The target is a YubB ferredoxin-like domain-containing protein from Mucilaginibacter.

Target sequence: MANMCRNMAVFTGEQSQLQKIAMLFTHMAIKEKQEDKGQLPSFITPDKDWFFNIEWDGDTLFYDTRWSPNFNVMQQVADHYQVGFILDYTETGNLIYGQASYEQGKLNDIFLKPSDFDKYEYDEEADAYIFENNTYENSEDILEILLDRKKGERL

Starting minibinder sequence: EEKDVADYSPAETARFAAELKRLYWKYRRRLKRQGKEVELPKGENGFDFALLTPEEMEAFADFLEARHPGRKAELFRQYWAALRAQ

Predicted starting complex, target first:
Amino acid sequence: MANMCRNMAVFTGEQSQLQKIAMLFTHMAIKEKQEDKGQLPSFITPDKDWFFNIEWDGDTLFYDTRWSPNFNVMQQVADHYQVGFILDYTETGNLIYGQASYEQGKLNDIFLKPSDFDKYEYDEEADAYIFENNTYENSEDILEILLDRKKGERL
Amino acid sequence: EEKDVADYSPAETARFAAELKRLYWKYRRRLKRQGKEVELPKGENGFDFALLTPEEMEAFADFLEARHPGRKAELFRQYWAALRAQ
């Protein structure tokens, strides 16, 4: 029962390379079901930080990793296909919420500090989260607001 | 976010498109929790925002406006319009 970090990635680059990436992860998802274990593209070293629960849908990659995002592996994937990516990663049980972007060999990782999770409260009677005098059904909506504030300027 | 979509470099456009795809998935998950199923706007080559109707586009823009203050919803409207003009 390992803590799974949820990852959602969108790749950026030439369409022909994006199609190859789609085939890679689609094949990995099939292999994961057949082998019932984490998967790793053949060109990745070392053999760790595997992909679990792999799904490719709508040009978007979804997968789990143990404990934390697999930045090194994703950088190797991106370098192999000469593409970039935006990667959302979440494990709120360990106070992890962030977004990494990778372009031209440079990773930029923006994430919330544990103290940021103290900026909202769960109201048991309302079954809702309270943040700055507003009510939210899901804490991730609040975390997204907080992350946007850390990002400052947006594209 | 300080400049209009028409002034984006190819790299800026790609990053914005990727950000929009990420946010559209969050939008779909929110609707699913409300009992609504929204299909991805998929064309022959995958995710394609140009396939959104004006009503669907405005619904997503409303989601963006509620969650992301600033110009993100307006920039999305510009992006959608530019894709539809192609």

All structures and binding outcomes described here are computational predictions, not measurements.

The first mutant combines p.Ala18Met and p.Arg29Asn in the binder's first helix with p.Leu40Glu in a loop. Predicted affinity falls, and the binder can no longer be placed reliably on the target. Originally, Ala18 rests against target Val10 and Ile86, Arg29 pairs with target Glu140, and Leu40 lies against target Asp57. No single mutation can be blamed, and the starting design remains the incumbent.

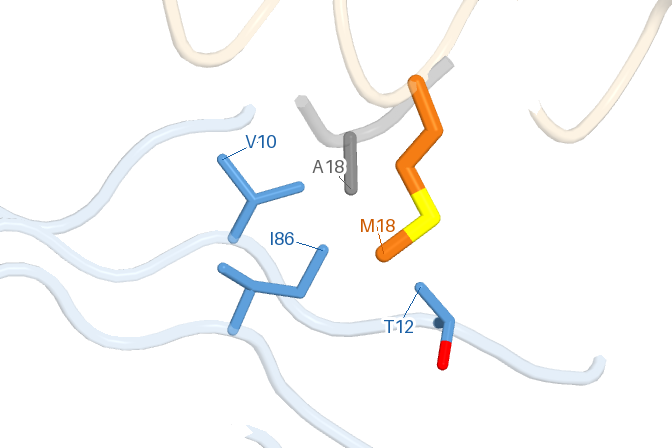
The p.Ala18Met site with target Val10, Thr12 and Ile86, showing the old side chain in gray, the new one in orange and target residues in blue. Here and below, any dashes link polar atoms that lie close in one sampled model; some don't hold up in repeat predictions, and the text doesn't count them.

The loop mutation p.Phe47Ile is predicted to improve binding. Isoleucine gives up the ring's contact with target Gly58 but keeps the packing and backbone hydrogen bond to target Asp59. Binder Lys21 now also packs against that aspartate, and binder Asn45 meets target Gln15, so the loop may sit more comfortably. This mutant becomes the incumbent.

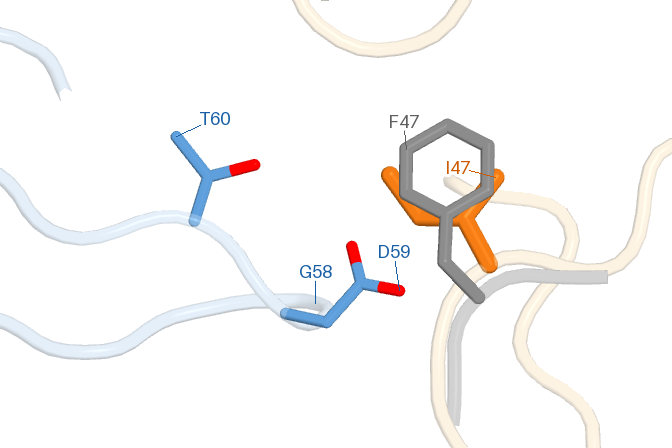
The p.Phe47Ile site with target Gly58, Asp59 and Thr60.

With p.Glu19Asp, p.Lys21Ile and p.Trp25Tyr, all in the first helix, predicted affinity falls. The shorter Asp19 loses the salt bridge to target Lys151, and Ile21 retains target Val10 but cannot pair with Asp59. Tyr25 still meets target Asp57 and Phe62, but lacks tryptophan's contact with Met8 and hydrogen bond to Thr60. Any of these losses could matter, and none of the mutations is kept.

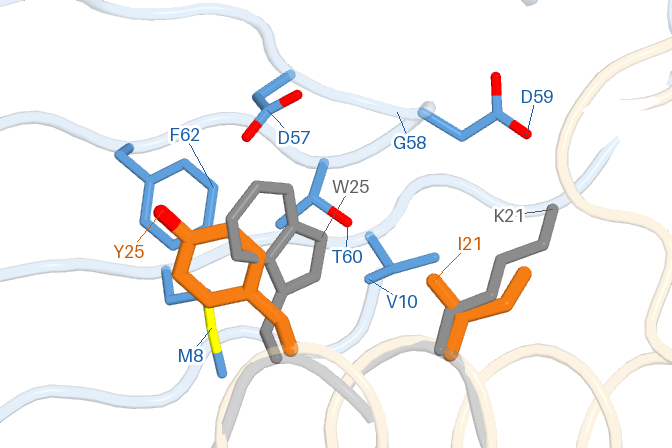
The p.Trp25Tyr and p.Lys21Ile sites with target Met8, Val10, Asp57, Asp59, Thr60 and Phe62.

In the same helix, p.Ala18Ile is predicted to impair binding. Alanine sits against target Val10, whereas isoleucine only grazes Thr12 and Ile86, and binder Arg15 loses its salt bridge to target Glu103. The branched side chain may push the helix away from the target's strands. Alanine stays.

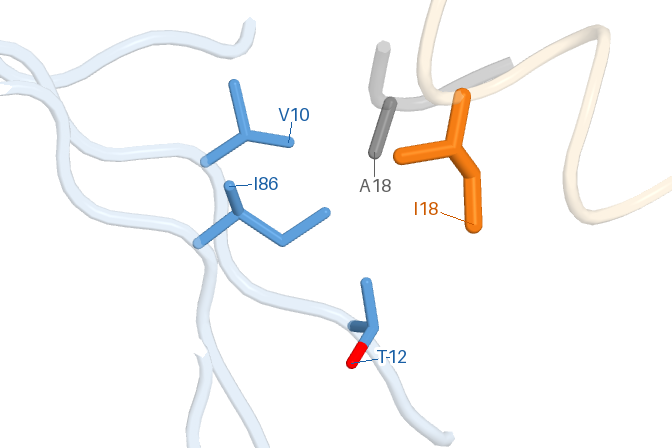
The p.Ala18Ile site with target Val10, Thr12 and Ile86.

Next is p.Ile47Asn in the loop, and predicted affinity falls. Asparagine still touches and hydrogen-bonds to target Asp59, but binder Trp25 loses its hold on target Asp57 and Thr60. A polar residue here may unsettle the neighboring packing, despite a new salt bridge from binder Arg28 to target Asp57. The incumbent stands.

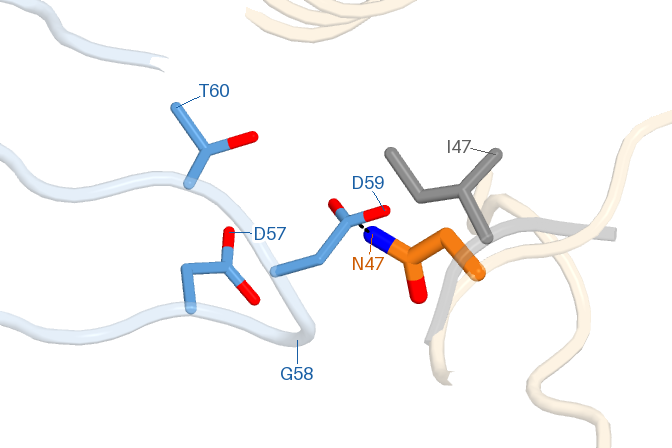
The p.Ile47Asn site with target Asp57, Gly58, Asp59 and Thr60.

The first-helix mutation p.Ala18Phe is predicted to impair binding and is dropped. No trustworthy model of the complex emerges, so the new contacts cannot be read. The ring is plausibly too large for the space alanine occupies against target Val10.

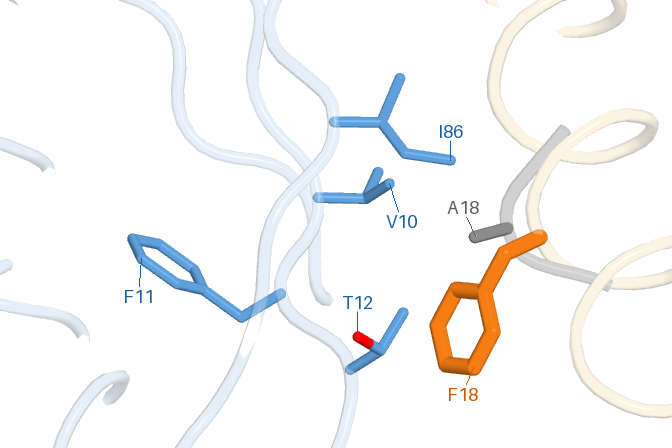
The p.Ala18Phe site with target Val10, Phe11, Thr12 and Ile86.

With p.Arg15Lys, a turn earlier in the helix, predicted affinity is about the same. Lysine reproduces arginine's packing and salt bridge with target Glu103, suggesting that either long, positive side chain serves. The incumbent keeps Arg15.

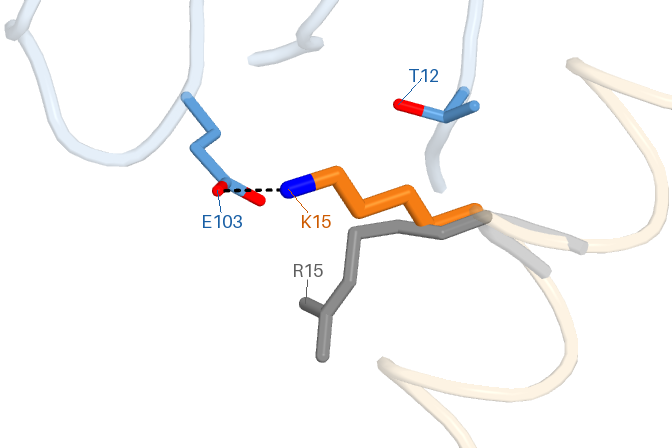
The p.Arg15Lys site with target Thr12 and Glu103.

In the loop after the second helix, p.His68Asn makes little difference to predicted binding. Both histidine and asparagine only brush target Asp148, so there seems to be little to gain or lose. His68 stays.

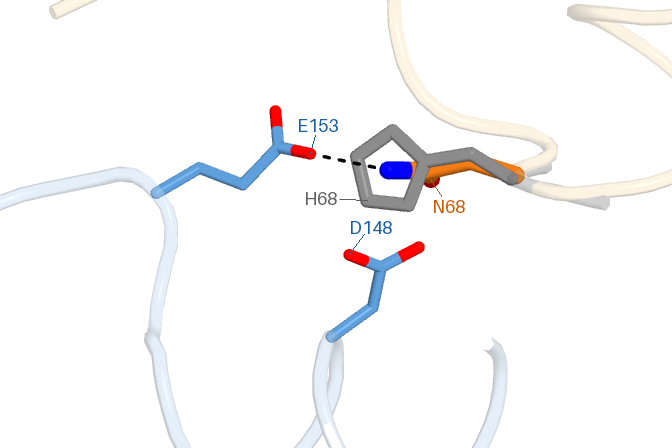
The p.His68Asn site with target Asp148 and Glu153.

The charge reversal p.Arg29Asp, in the first helix, leaves predicted affinity roughly level. Arginine lies against target Phe62 but also near the positive Arg6, while aspartate has no lasting partner. Lost packing and relieved repulsion may cancel. The mutation is not adopted.

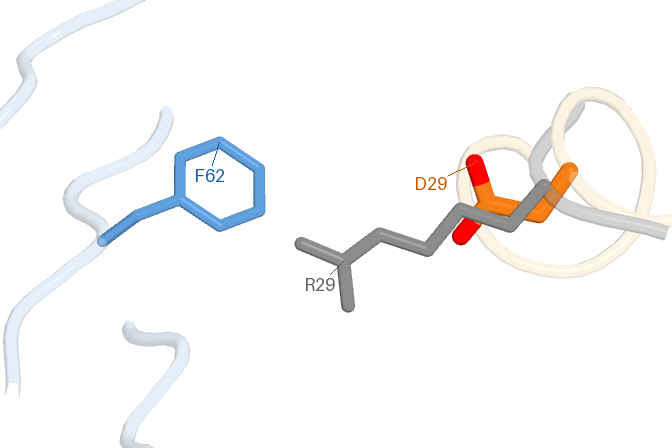
The p.Arg29Asp site with target Phe62.

With p.Ala14Gln, early in the first helix, predicted affinity rises. Alanine hardly reaches target Thr12, whereas glutamine lies along Thr12 and Gly13 and hydrogen-bonds to the Gly13 backbone. Its length and amide tip probably suit this spot, where a target strand gives way to a loop. Gln14 joins the incumbent.

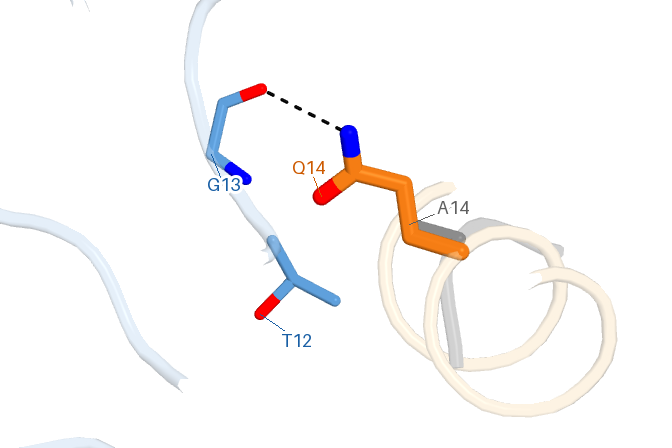
The p.Ala14Gln site with target Thr12 and Gly13.

Together, p.Lys26Arg in the first helix, p.Leu40Val in the loop and p.Arg67Tyr in the second helix are predicted to impair binding. Arg26 keeps lysine's links to target Tyr97 and Glu144 but loses the salt bridge to Asp88. Val40 loses leucine's faint contact with target Asp57. Tyr67 trades a salt bridge with target Asp141 for packing against Tyr136, Asp141 and Ile145. Lost charge pairing on this acidic surface is a plausible cause, though the mutations cannot be separated. All are discarded.

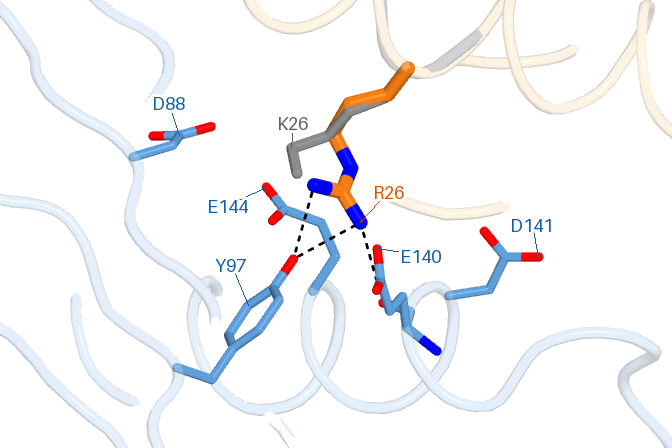
The p.Lys26Arg site with target Asp88, Tyr97, Glu140, Asp141 and Glu144.

Late in the first helix, p.Arg30Phe is predicted to improve binding. Arginine forms a salt bridge with target Asp141, while phenylalanine makes no persistent contact with the target, so the contacts do not explain the gain. Phe30 is carried forward.

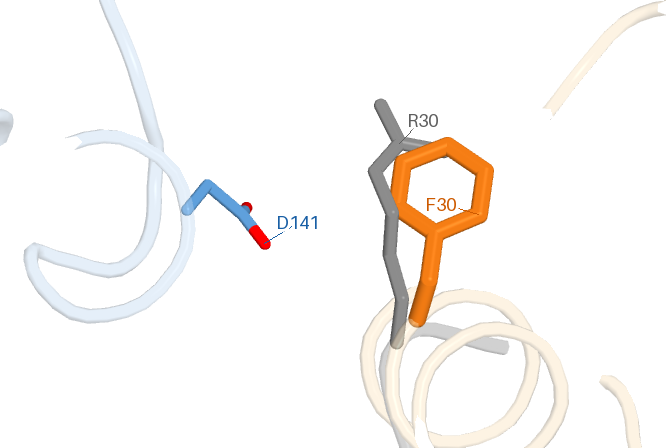
The p.Arg30Phe site with target Asp141.

The next mutant carries p.Arg22Asn and p.Arg29Lys in the first helix and p.Ile47Met in the loop, and predicted affinity rises. Arg22 spreads across target Met8, Asp88 and Gln99 and pairs with Asp88 and Glu144, but lies near the positive Lys151. Asn22 simply hydrogen-bonds to target Asp88. Lys29 skims target Met8 where arginine had no stable contact, and Met47 keeps the backbone hydrogen bond to target Asp59 without isoleucine's packing. Binder Gln14 also loses its hydrogen bond to target Gly13. Less crowding or repulsion at position 22 might outweigh these losses, but no mutation can be credited alone. All three enter the incumbent.

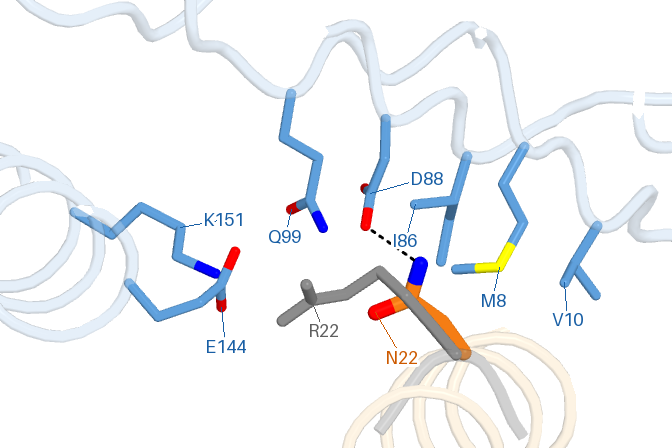
The p.Arg22Asn site with target Met8, Asp88, Gln99, Glu144 and Lys151.

With the loop mutation p.Lys42Ala, predicted affinity holds about steady. The salt bridge to target Asp57 disappears, while binder Asn22 gains a hydrogen bond to target Gln99. The bridge may be worth little, or the new bond may offset its loss. Lys42 is retained.

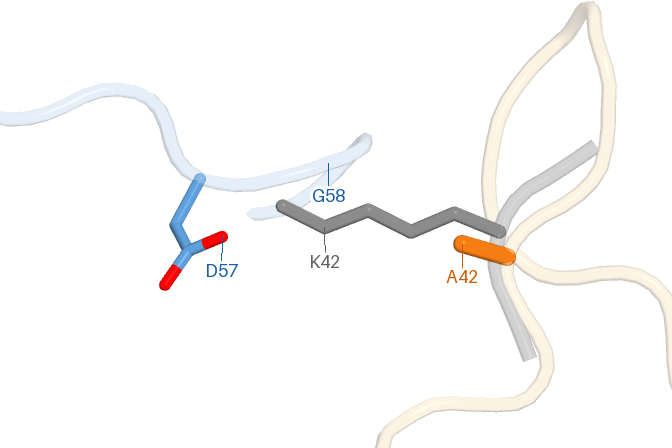
The p.Lys42Ala site with target Asp57 and Gly58.

Combining p.Asn22Arg in the first helix with the loop mutations p.Lys42Gln and p.Leu52Met is predicted to impair binding. Arg22 regains its salt bridges to target Asp88 and Glu144, along with its closeness to Lys151. Gln42 loses the bridge to target Asp57, and residue 52 has no regular target contact in either form. Binder Asn45 also loses its hydrogen bonds to target Gln15 and Gln19. The result fits a preference for asparagine at position 22 without isolating it. The incumbent is unchanged.

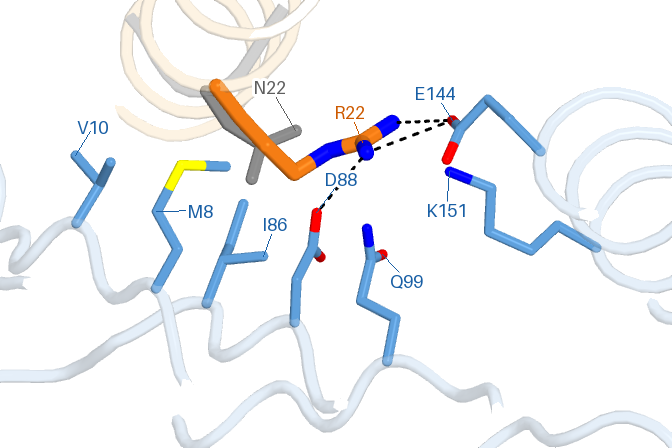
The p.Asn22Arg site with target Met8, Asp88, Gln99, Glu144 and Lys151.

With p.Ala18Leu in the first helix, predicted affinity falls. Alanine now touches only target Thr12, while leucine reaches Val10, Phe11, Thr12, Phe85 and Ile86. However, binder Gln14 shifts from target Gly13 to Thr12, and binder Asn45 loses its hydrogen bonds to target Gln15 and Gln19. The extra bulk seems to add local contact at the expense of the wider fit. Alanine is kept.

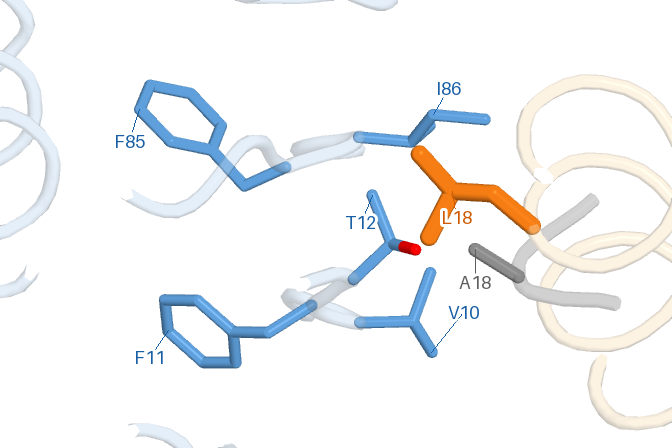
The p.Ala18Leu site with target Val10, Phe11, Thr12, Phe85 and Ile86.

The best design overall carries p.Ala14Gln, p.Arg22Asn, p.Arg29Lys, p.Arg30Phe and p.Phe47Met. It is predicted to bind far better than the starting design, and its interface is modelled with confidence.

Final sequence: EEKDVADYSPAETQRFAAELKNLYWKYRKFLKRQGKEVELPKGENGMDFALLTPEEMEAFADFLEARHPGRKAELFRQYWAALRAQ

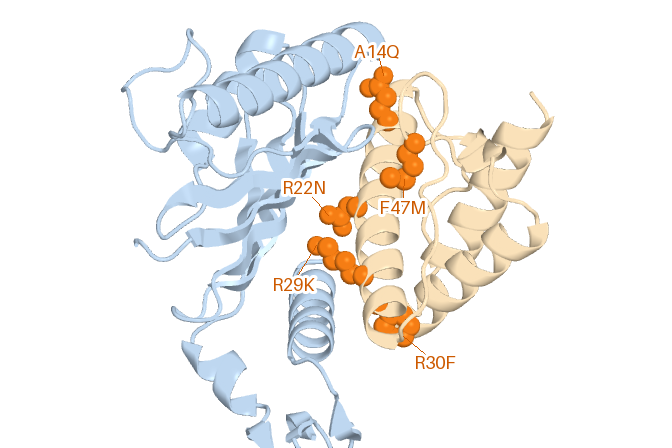
The whole final complex, with the target in pale blue, the binder in pale orange and side chains that differ from the start as orange spheres.

Against this target, the predictions favor a binder helix that lies close to the target's strands. That calls for a small residue at position 18, where alanine outperforms isoleucine, leucine and phenylalanine, and a longer polar one, glutamine, at position 14. Binder Trp25 covers target Met8, Asp57, Thr60 and Phe62, and the compact, neutral Asn22 meets target Asp88, though both are tested only in combinations. In the loop, binder Asn45 hydrogen-bonds to target Gln15 and Gln19, and position 47 does well with a nonaromatic hydrophobic residue: isoleucine, or methionine alongside other mutations. Phenylalanine is favored over arginine at position 30, for no evident reason at the interface.

The favored designs also meet the target's acidic residues with positive side chains: arginine or lysine at 15 for target Glu103, Lys21 for target Asp59, Lys26 for target Asp88 and Glu144, Arg33 for target Glu140 and Asp141, and Arg67 for target Asp141. The predictions argue against bulk at 18, asparagine at 47, and giving up several of these charge pairs at once. They also warn against judging a design by its contacts alone, since the salt bridges from binder positions 22, 30 and 42 are each absent in a mutant predicted to bind about as well or better.